# Shaping a nanobody against a Fic family protein

The target is a Fic family protein from Eubacteriales: MLTVLLNTVNEEVTFEYWCKFNEYIARNEALEWGKLRTGTVGISGTNYVPPVPEKEKTIEELKNILSSTSSSATDKALEAFTWGARGQFFWDGNKRTSLLLANKILVSSGAGIMTITDKYMEQFNSLLLEYYNTGESRELKQFLCDNAILGLTI

The starting nanobody, numbered sequentially along its chain: QVQLVESGGGLVQAGGSLRLSCAASGRTFILYFMGWFRQAPGKEREFVAVVLDINDFTDYAHSVKGRFTISRDNAKNTVYLQMNSLKPEDTAVYYCAVRDLLDLGGSWGYWGQGTQVTVSS

This is the structural model for those sequences.
Amino acid sequence: MLTVLLNTVNEEVTFEYWCKFNEYIARNEALEWGKLRTGTVGISGTNYVPPVPEKEKTIEELKNILSSTSSSATDKALEAFTWGARGQFFWDGNKRTSLLLANKILVSSGAGIMTITDKYMEQFNSLLLEYYNTGESRELKQFLCDNAILGLTI
Amino acid sequence: QVQLVESGGGLVQAGGSLRLSCAASGRTFILYFMGWFRQAPGKEREFVAVVLDINDFTDYAHSVKGRFTISRDNAKNTVYLQMNSLKPEDTAVYYCAVRDLLDLGGSWGYWGQGTQVTVSS
């Protein structure tokens, strides 16, 4: 069922599909799932408090990421991941939902798979924390591009 | 609890064929590799083949490329390994494994109990 949904690599990502990603990821793990949160969340390890999302703005931001004609599939995937991770649009599962969105973009274009092996987790967490604190994604994106978009490592 | 159950192993003469199956249950994985590894007596476990869950990407160990084919049936949550032109050196316990690609920092964390393949000369 969920695998069948993800196996349709030609299906366009919409706001509704993105919410469905979170529904399947966070079902029974959060206050609510599959729809934008309506209250405040924090992020462990930082004082940054992401704003409560507004639906129309969030829809437009997602469209802008996906519709860019000047960005490669890799650039779009990196933008989608960092946007979703710091935006914290759901009650839970935000990092995994953002990773799934990024991978949908990459796989649909044949550009690779984004994941992080244990070897790189300490550096990834450090860069992610800095990104949460500052909003500056360049170093995190460069790290992910160099180390996390792999020809399928076993 | 994740459960991977291999089947299809057995004794076969060199040049023969076998088809292994691995049925996954217990947890729904969203973005994952499913693959086969093998371990001959006295040797380290080695990679054999892998398939990605959301498209037709596959990869193979050099020693089996052209002889083995991995495939999957999404409706049955099952992966297959078609093994043709079997050689005595393919004799091993074959393990099914899953790697959850959404589990950052993860490895091949889910394993079956294995099925024996014996190729006689």

Every structure and binding outcome here is a prediction from a modelled interface, not a measurement.

## The CDR3 backbone and the CDR2 contacts

The first mutant is p.Thr28Ile/p.Gly105Asn. The binder's Thr28, in CDR1, grazes target Leu2, while Gly105 in CDR3 forms backbone hydrogen bonds with target loop residue Ile116 and nearby Asp118. In simulations of the complex, this variant is predicted to bind less favorably than the starting design, which remains the running best. No reliable pose emerges. A side chain at 105 may hinder the close approach of the two backbones.

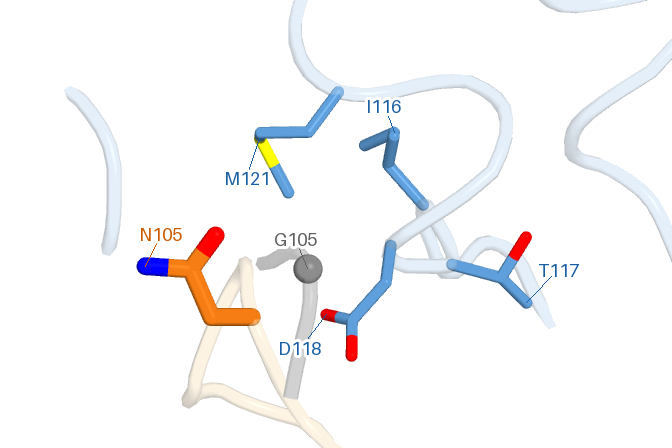
The p.Gly105Asn swap beside target Ile116 and Asp118, with the old residue gray, the new one orange and the target blue. Throughout, dashed lines are the polar contacts of just the one model drawn; a bond that most other predictions lack is treated as absent in the text.

Next, p.Ile54Pro/p.Phe57Ala/p.Leu102Ile alters three hydrophobic contacts. In CDR2, Ile54 rests on target Leu6 and Val107, and Phe57 on target Leu152. In CDR3, Leu102 meets the target's helical Ile25, Leu99 and Leu100. What these swaps produce is weaker predicted binding. The binder's placement is uncertain, but proline may distort CDR2, and alanine offers little surface to bury.

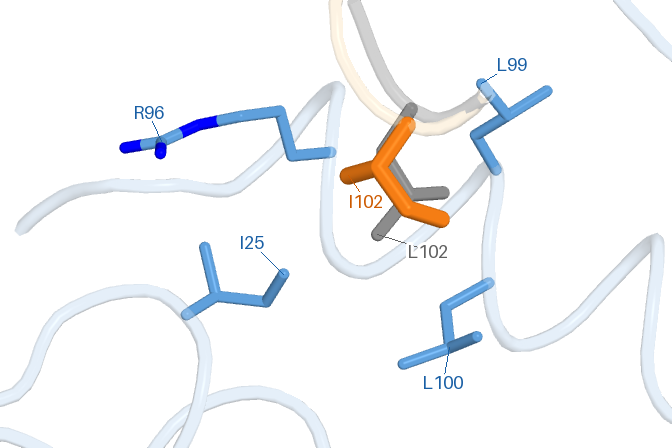
The p.Leu102Ile swap among target Ile25, Leu99 and Leu100.

In p.Asp53Tyr/p.Arg99Asn/p.Gly105Lys, the glycine changes along with Asp53, which brushes target Thr3 and Asn7, and Arg99, which hydrogen-bonds to the backbone of target Thr153. Predicted affinity stands far below that of the running best. The model settles on no clear arrangement, possibly because two hydrogen-bonding sites in CDR3 are disturbed at once.

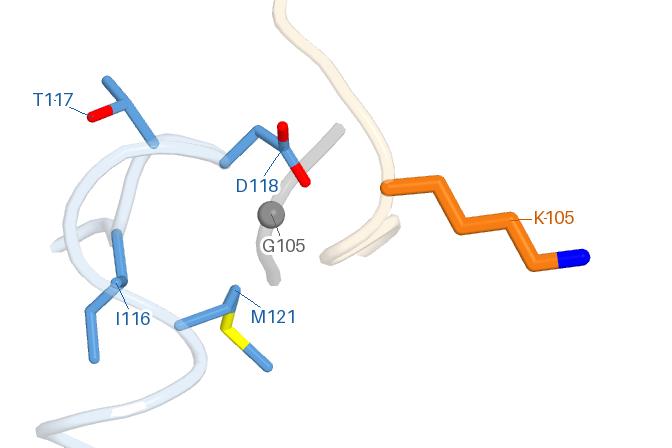
The p.Gly105Lys swap, laid onto the earlier pose, near target Ile116 and Asp118.

The mutant p.Asp53Gln/p.Ile54Leu/p.Leu104Tyr revisits two CDR2 positions and replaces CDR3's Leu104, which nestles among target Lys95, Leu99, Ile116, Met121 and Phe124. The modelled effect on the binder's hold: far looser. The new contacts cannot be trusted. Tyrosine may be too large or polar for that mostly hydrophobic site, though the CDR2 swaps could also be responsible.

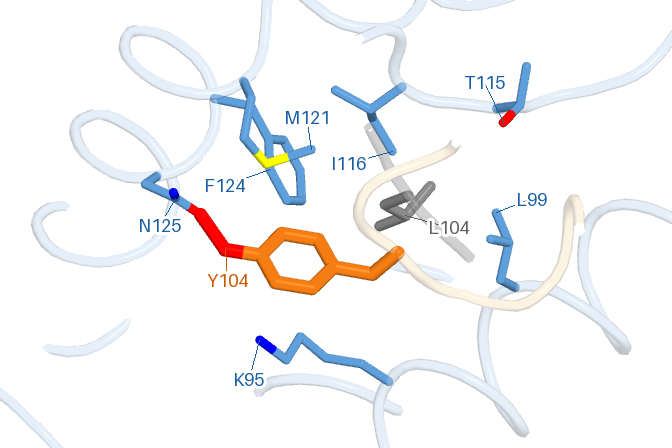
The p.Leu104Tyr swap among target Lys95, Met121 and Phe124.

With p.Leu52Tyr/p.Asp53Pro/p.Gly105Tyr, the binder changes Leu52, which lies against target Ile113, plus the lightly engaged Asp53 and the backbone-bonded Gly105. If tested, it is expected to come out far behind the running best. It finds no convincing position. Two bulky rings and a rigid proline could each upset the fit.

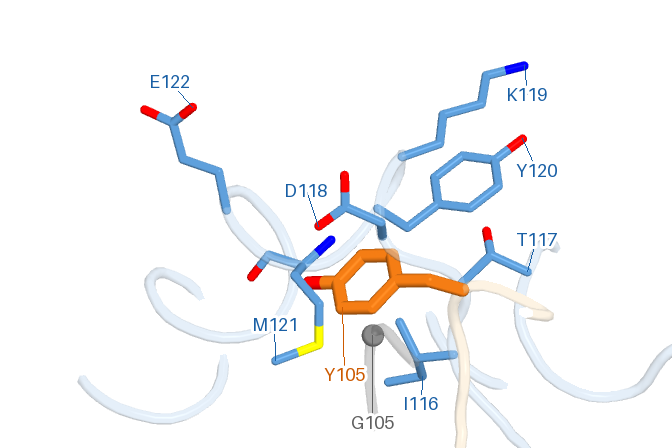
The p.Gly105Tyr swap, overlaid on the earlier pose, beside target Ile116, Asp118 and Met121.

## Where CDR1 and CDR3 meet the target

The pair p.Phe33Arg/p.Leu101Lys replaces CDR1's Phe33, which contacts target Leu152, and CDR3's Leu101, which leans on target Thr115 and hydrogen-bonds to it through its own backbone. In simulations, this variant is predicted to bind far less favorably than the running best. There is no dependable pose to inspect, but burying positive charges where hydrophobic side chains sat is probably costly.

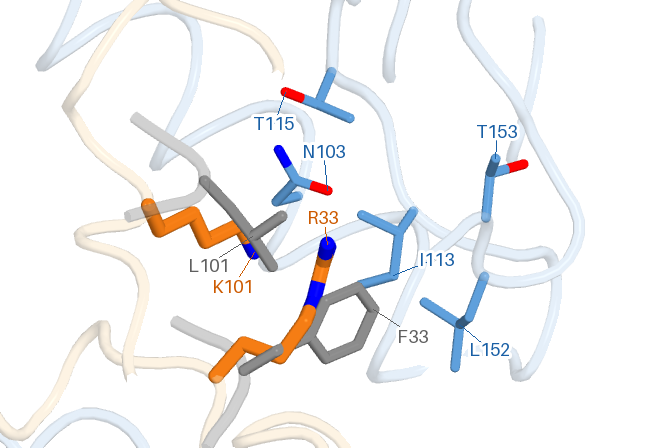
The p.Phe33Arg/p.Leu101Lys swaps, placed on the earlier pose, near target Ile113, Thr115 and Leu152.

Both swaps in p.Ile30Leu/p.Leu31Phe fall in CDR1. Ile30 touches target Leu2, Leu6, Tyr24, Ile25 and Leu100, and Leu31 touches target Asn103. The computed result is essentially unaltered binding, so the starting design stays. Leu30 keeps only target Tyr24 and Ile25, while Phe31 adds target Ile113. The binder's Leu52 loses that same partner, and Leu101 loses its hydrogen bond. The larger ring may offset these losses.

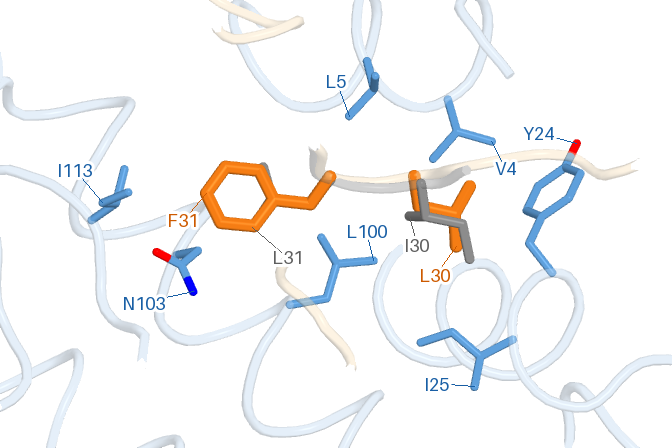
The p.Ile30Leu/p.Leu31Phe swaps with target Tyr24, Ile25, Asn103 and Ile113.

In p.Ile54Leu/p.Leu101Tyr/p.Leu104Met, the outgoing residues face target Leu6 and Val107, target Thr115, and the site around target Met121, respectively. Computed affinity stands far below that of the running best. The complex is poorly defined. All three replacements are largely hydrophobic, which suggests that size and shape matter too.

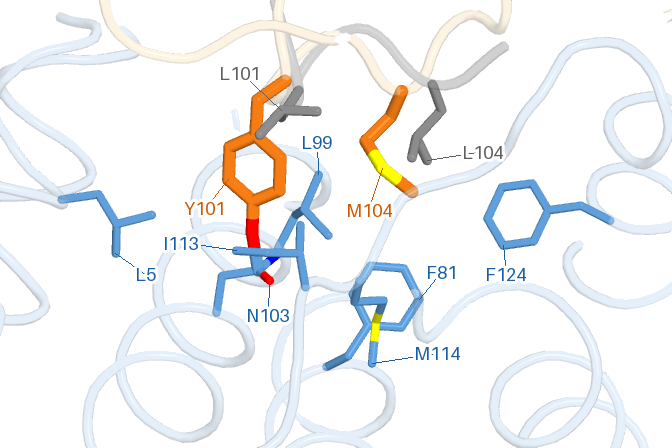
The p.Leu101Tyr/p.Leu104Met swaps near target Leu99, Ile113 and Phe124.

## Along the target's loops

The mutant p.Thr28Phe/p.Val50Trp/p.Leu104Thr enlarges Thr28, at the edge of target Leu2, and Val50, which has no steady partner. It also shrinks the well-surrounded Leu104. The predicted effect on the hold: neither appreciably tighter nor looser, so these swaps are not kept. Phe28 now presses on target Leu2 and Trp50 on target Leu152. Thr104, however, only skims target Ile116 and Met121, and Gly105 loses its bond to target Ile116. Gains in CDR1 and CDR2 seem to balance losses in CDR3.

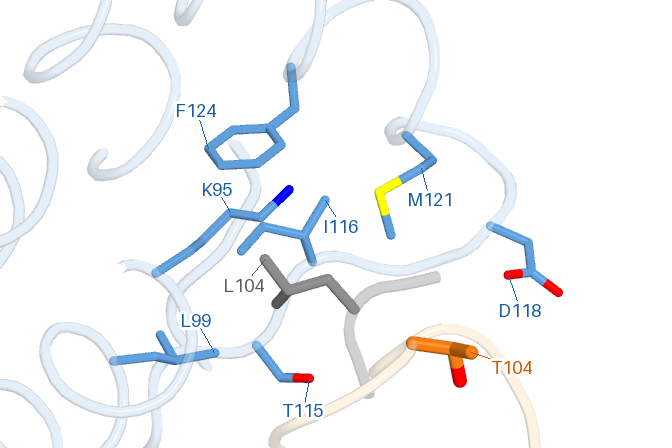
The p.Leu104Thr swap beside target Ile116, Met121 and Phe124.

Then comes p.Phe57Ile/p.Arg99Tyr, changing the ring against target Leu152 and the arginine bonded to target Thr153. If tested, it is predicted to come out ahead, and it becomes the running best. Ile57 retains target Leu152, while Tyr99 both lies against and hydrogen-bonds to target Thr115. The binder's Gly106 gains a backbone bond to target Ile116, and Leu101 reaches target Ile113 but gives up its own hydrogen bond. Ile30 and Leu104 shed some packing. A better fit along this target loop plausibly outweighs the losses, though neither swap is tested alone.

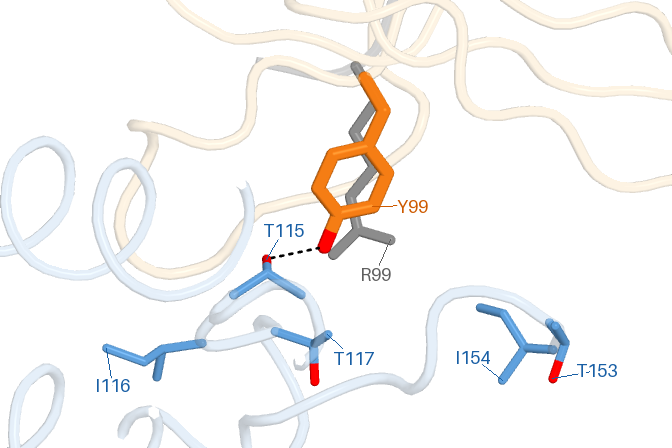
The p.Arg99Tyr swap with target Thr115 and Thr153.

On this new background, p.Leu101Ile/p.Leu104Ile moves the branch point of two side chains. Leu101 currently touches target Ile113 and Thr115, and Leu104 touches target Lys95 and Met121. In simulations, the variant is predicted to bind more favorably than the running best, and both swaps carry forward. Ile101 keeps only target Ile113, Ile104 adds target Phe124, and Leu102 slips off target Ile25. The contacts alone hardly explain the gain, but branching nearer the backbone may steady CDR3.

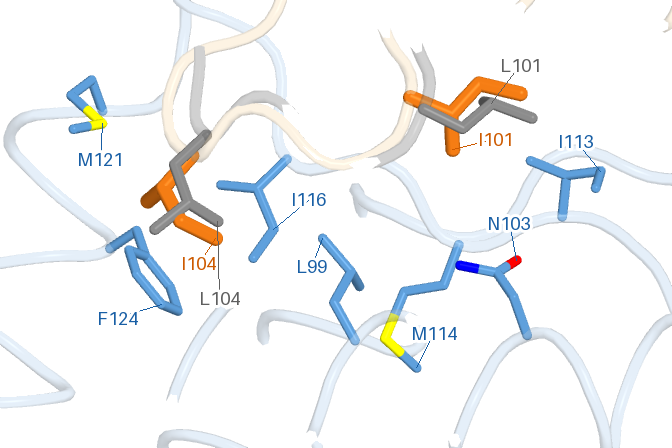
The p.Leu101Ile/p.Leu104Ile swaps with target Ile113, Met121 and Phe124.

## Against the target's helices

In p.Thr28Val/p.Leu31Arg/p.Asp100Tyr, the main contact at stake is Leu31, now against target Leu6 and Asn103. Thr28 and Asp100 only brush target Leu2 and Arg96, respectively. What the swaps produce is much weaker predicted binding. No credible pose results. Arginine's charge may be poorly suited to the partly hydrophobic surface that Leu31 covers.

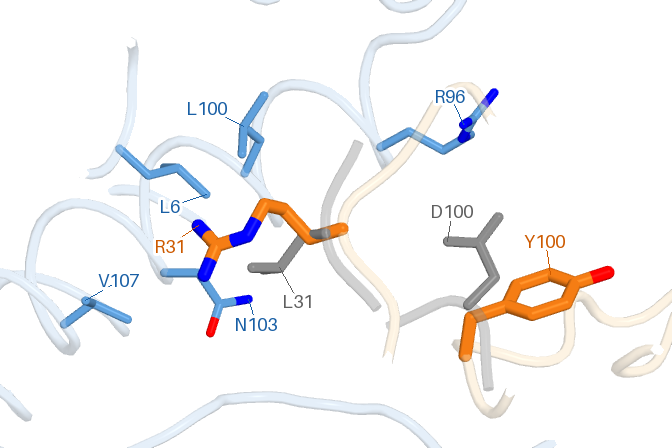
The p.Leu31Arg/p.Asp100Tyr swaps, laid onto the earlier pose, near target Leu6, Arg96 and Asn103.

The mutant p.Leu52Met/p.Asp53Asn/p.Leu102Ile changes Leu52, on target Ile113, the now unengaged Asp53, and Leu102, on target Leu99 and Leu100. Modelled affinity stands above that of the running best, so all three swaps are kept. Met52 holds the same partner and Asn53 still has none. Ile102 recovers target Ile25, while Phe33 loses a contact with target Leu150. Fuller packing against the helices may help, but the credit cannot be divided. The same p.Leu102Ile appeared earlier in a losing mutant, so the accompanying swaps or the background evidently matter.

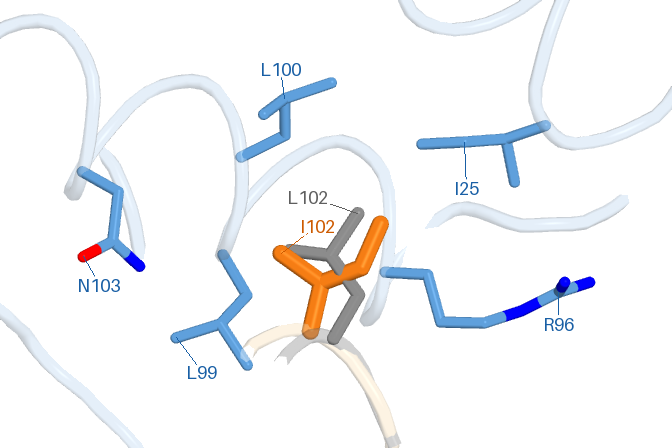
The p.Leu102Ile swap against target Ile25, Leu99 and Leu100.

With p.Asp59Ile/p.Ile101Phe/p.Ile102Tyr, rings replace Ile101, on target Ile113, and Ile102, on that helical patch. Asp59 just reaches target Ile154. The computed effect on the hold: far looser. The binding geometry is unresolved, but the rings may overfill spaces that suit leucine and isoleucine.

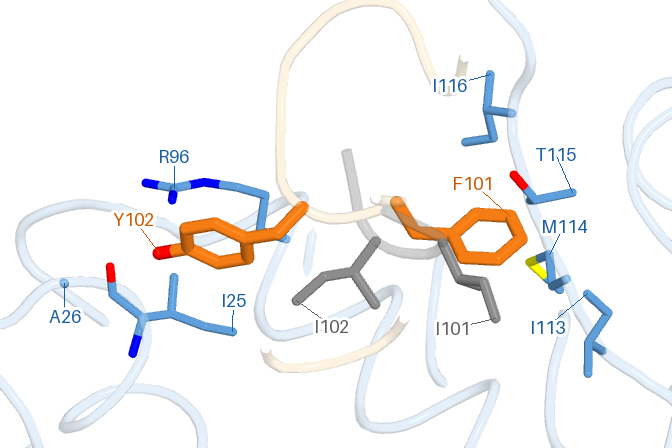
The p.Ile101Phe/p.Ile102Tyr swaps, overlaid on the earlier pose, near target Ile25, Arg96 and Ile113.

## CDR1 and the CDR3 glycines

In p.Ile30Asn/p.Leu31Tyr/p.Asp59Thr, Ile30 starts among target Leu2, Tyr24, Ile25 and Leu100, with Leu31 on target Asn103 and Asp59 grazing target Ile154. If tested, this mutant is expected to finish far behind the running best. The binder adopts a different pose. Asn30 touches and hydrogen-bonds to target Tyr24, Tyr31 has no lasting partner, and Thr59 bonds to the backbone of target Gly110. The new polar contacts apparently cannot replace the hydrophobic cluster.

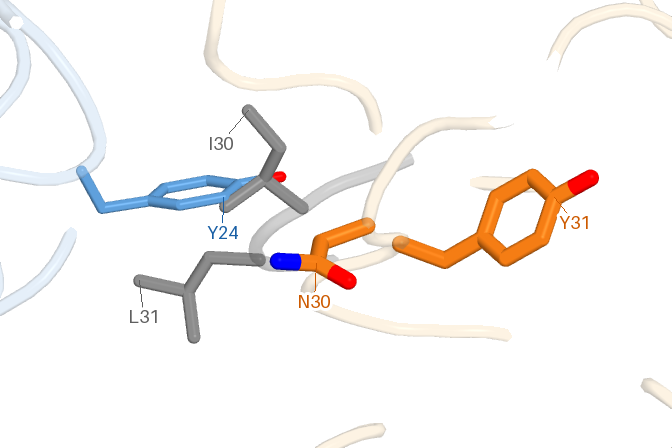
The p.Ile30Asn/p.Leu31Tyr swaps near target Tyr24, with the old binder laid onto the new pose.

The pair p.Phe33Leu/p.Gly106Asp replaces Phe33, now against target Ile113 and Ile154, and Gly106, whose backbone bonds to target Ile116 and Asp118. In simulations, its predicted binding is far less favorable than that of the running best. Leu33 scarcely reaches target Ile113, and Asp106 loses the backbone bonds, despite some new packing elsewhere. Both losses probably contribute, and the added carboxylate may repel target Asp118.

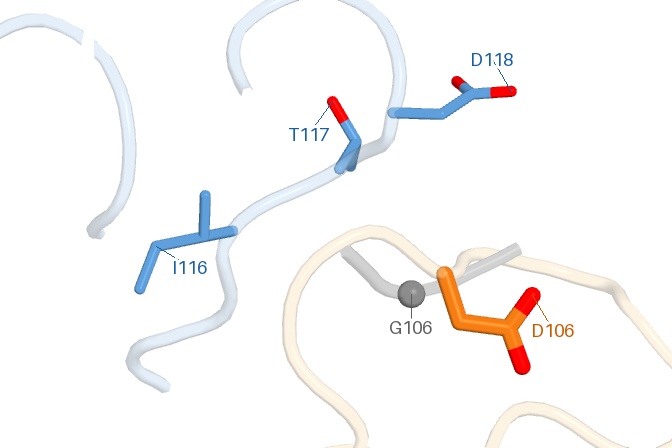
The p.Gly106Asp swap beside target Ile116, Thr117 and Asp118.

## The whole interface

The overall best design carries p.Leu52Met/p.Asp53Asn/p.Phe57Ile/p.Arg99Tyr/p.Leu101Ile/p.Leu102Ile/p.Leu104Ile. It is predicted to bind far better than the start, with a confidently modelled interface.

Its sequence: QVQLVESGGGLVQAGGSLRLSCAASGRTFILYFMGWFRQAPGKEREFVAVVMNINDITDYAHSVKGRFTISRDNAKNTVYLQMNSLKPEDTAVYYCAVYDIIDIGGSWGYWGQGTQVTVSS

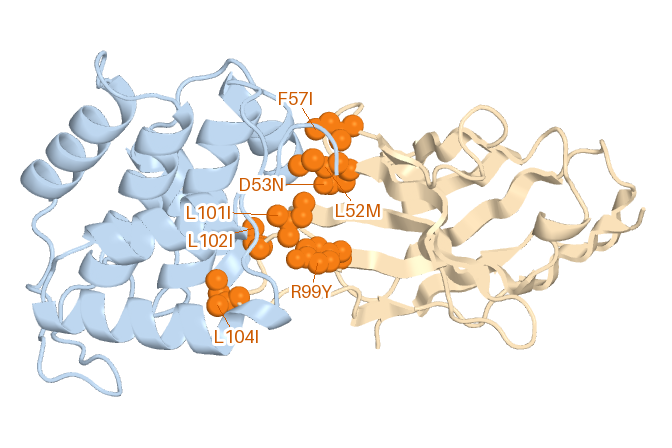
The final complex, with the target pale blue, the binder pale orange and the changed side chains as orange spheres.

Against the target's helices, the predictions favor medium-sized, branched hydrophobic side chains: isoleucine at binder positions 30, 54, 102 and 104. The binder's Phe33, Met52 and Ile101 cover target Ile113, and Ile57 suffices for target Leu152. The favored polar contacts run from Tyr99 to target Thr115, and from the backbones of Gly105 and Gly106 to the target's Ile116–Asp118 stretch.

Because the swaps come in groups, lessons about single positions remain inferences. Still, the predictions favor keeping both glycines and avoiding charge at binder positions 31, 33 and 101, a polar residue at 30, proline at 53 or 54, and aromatic rings at 101, 102 and 104.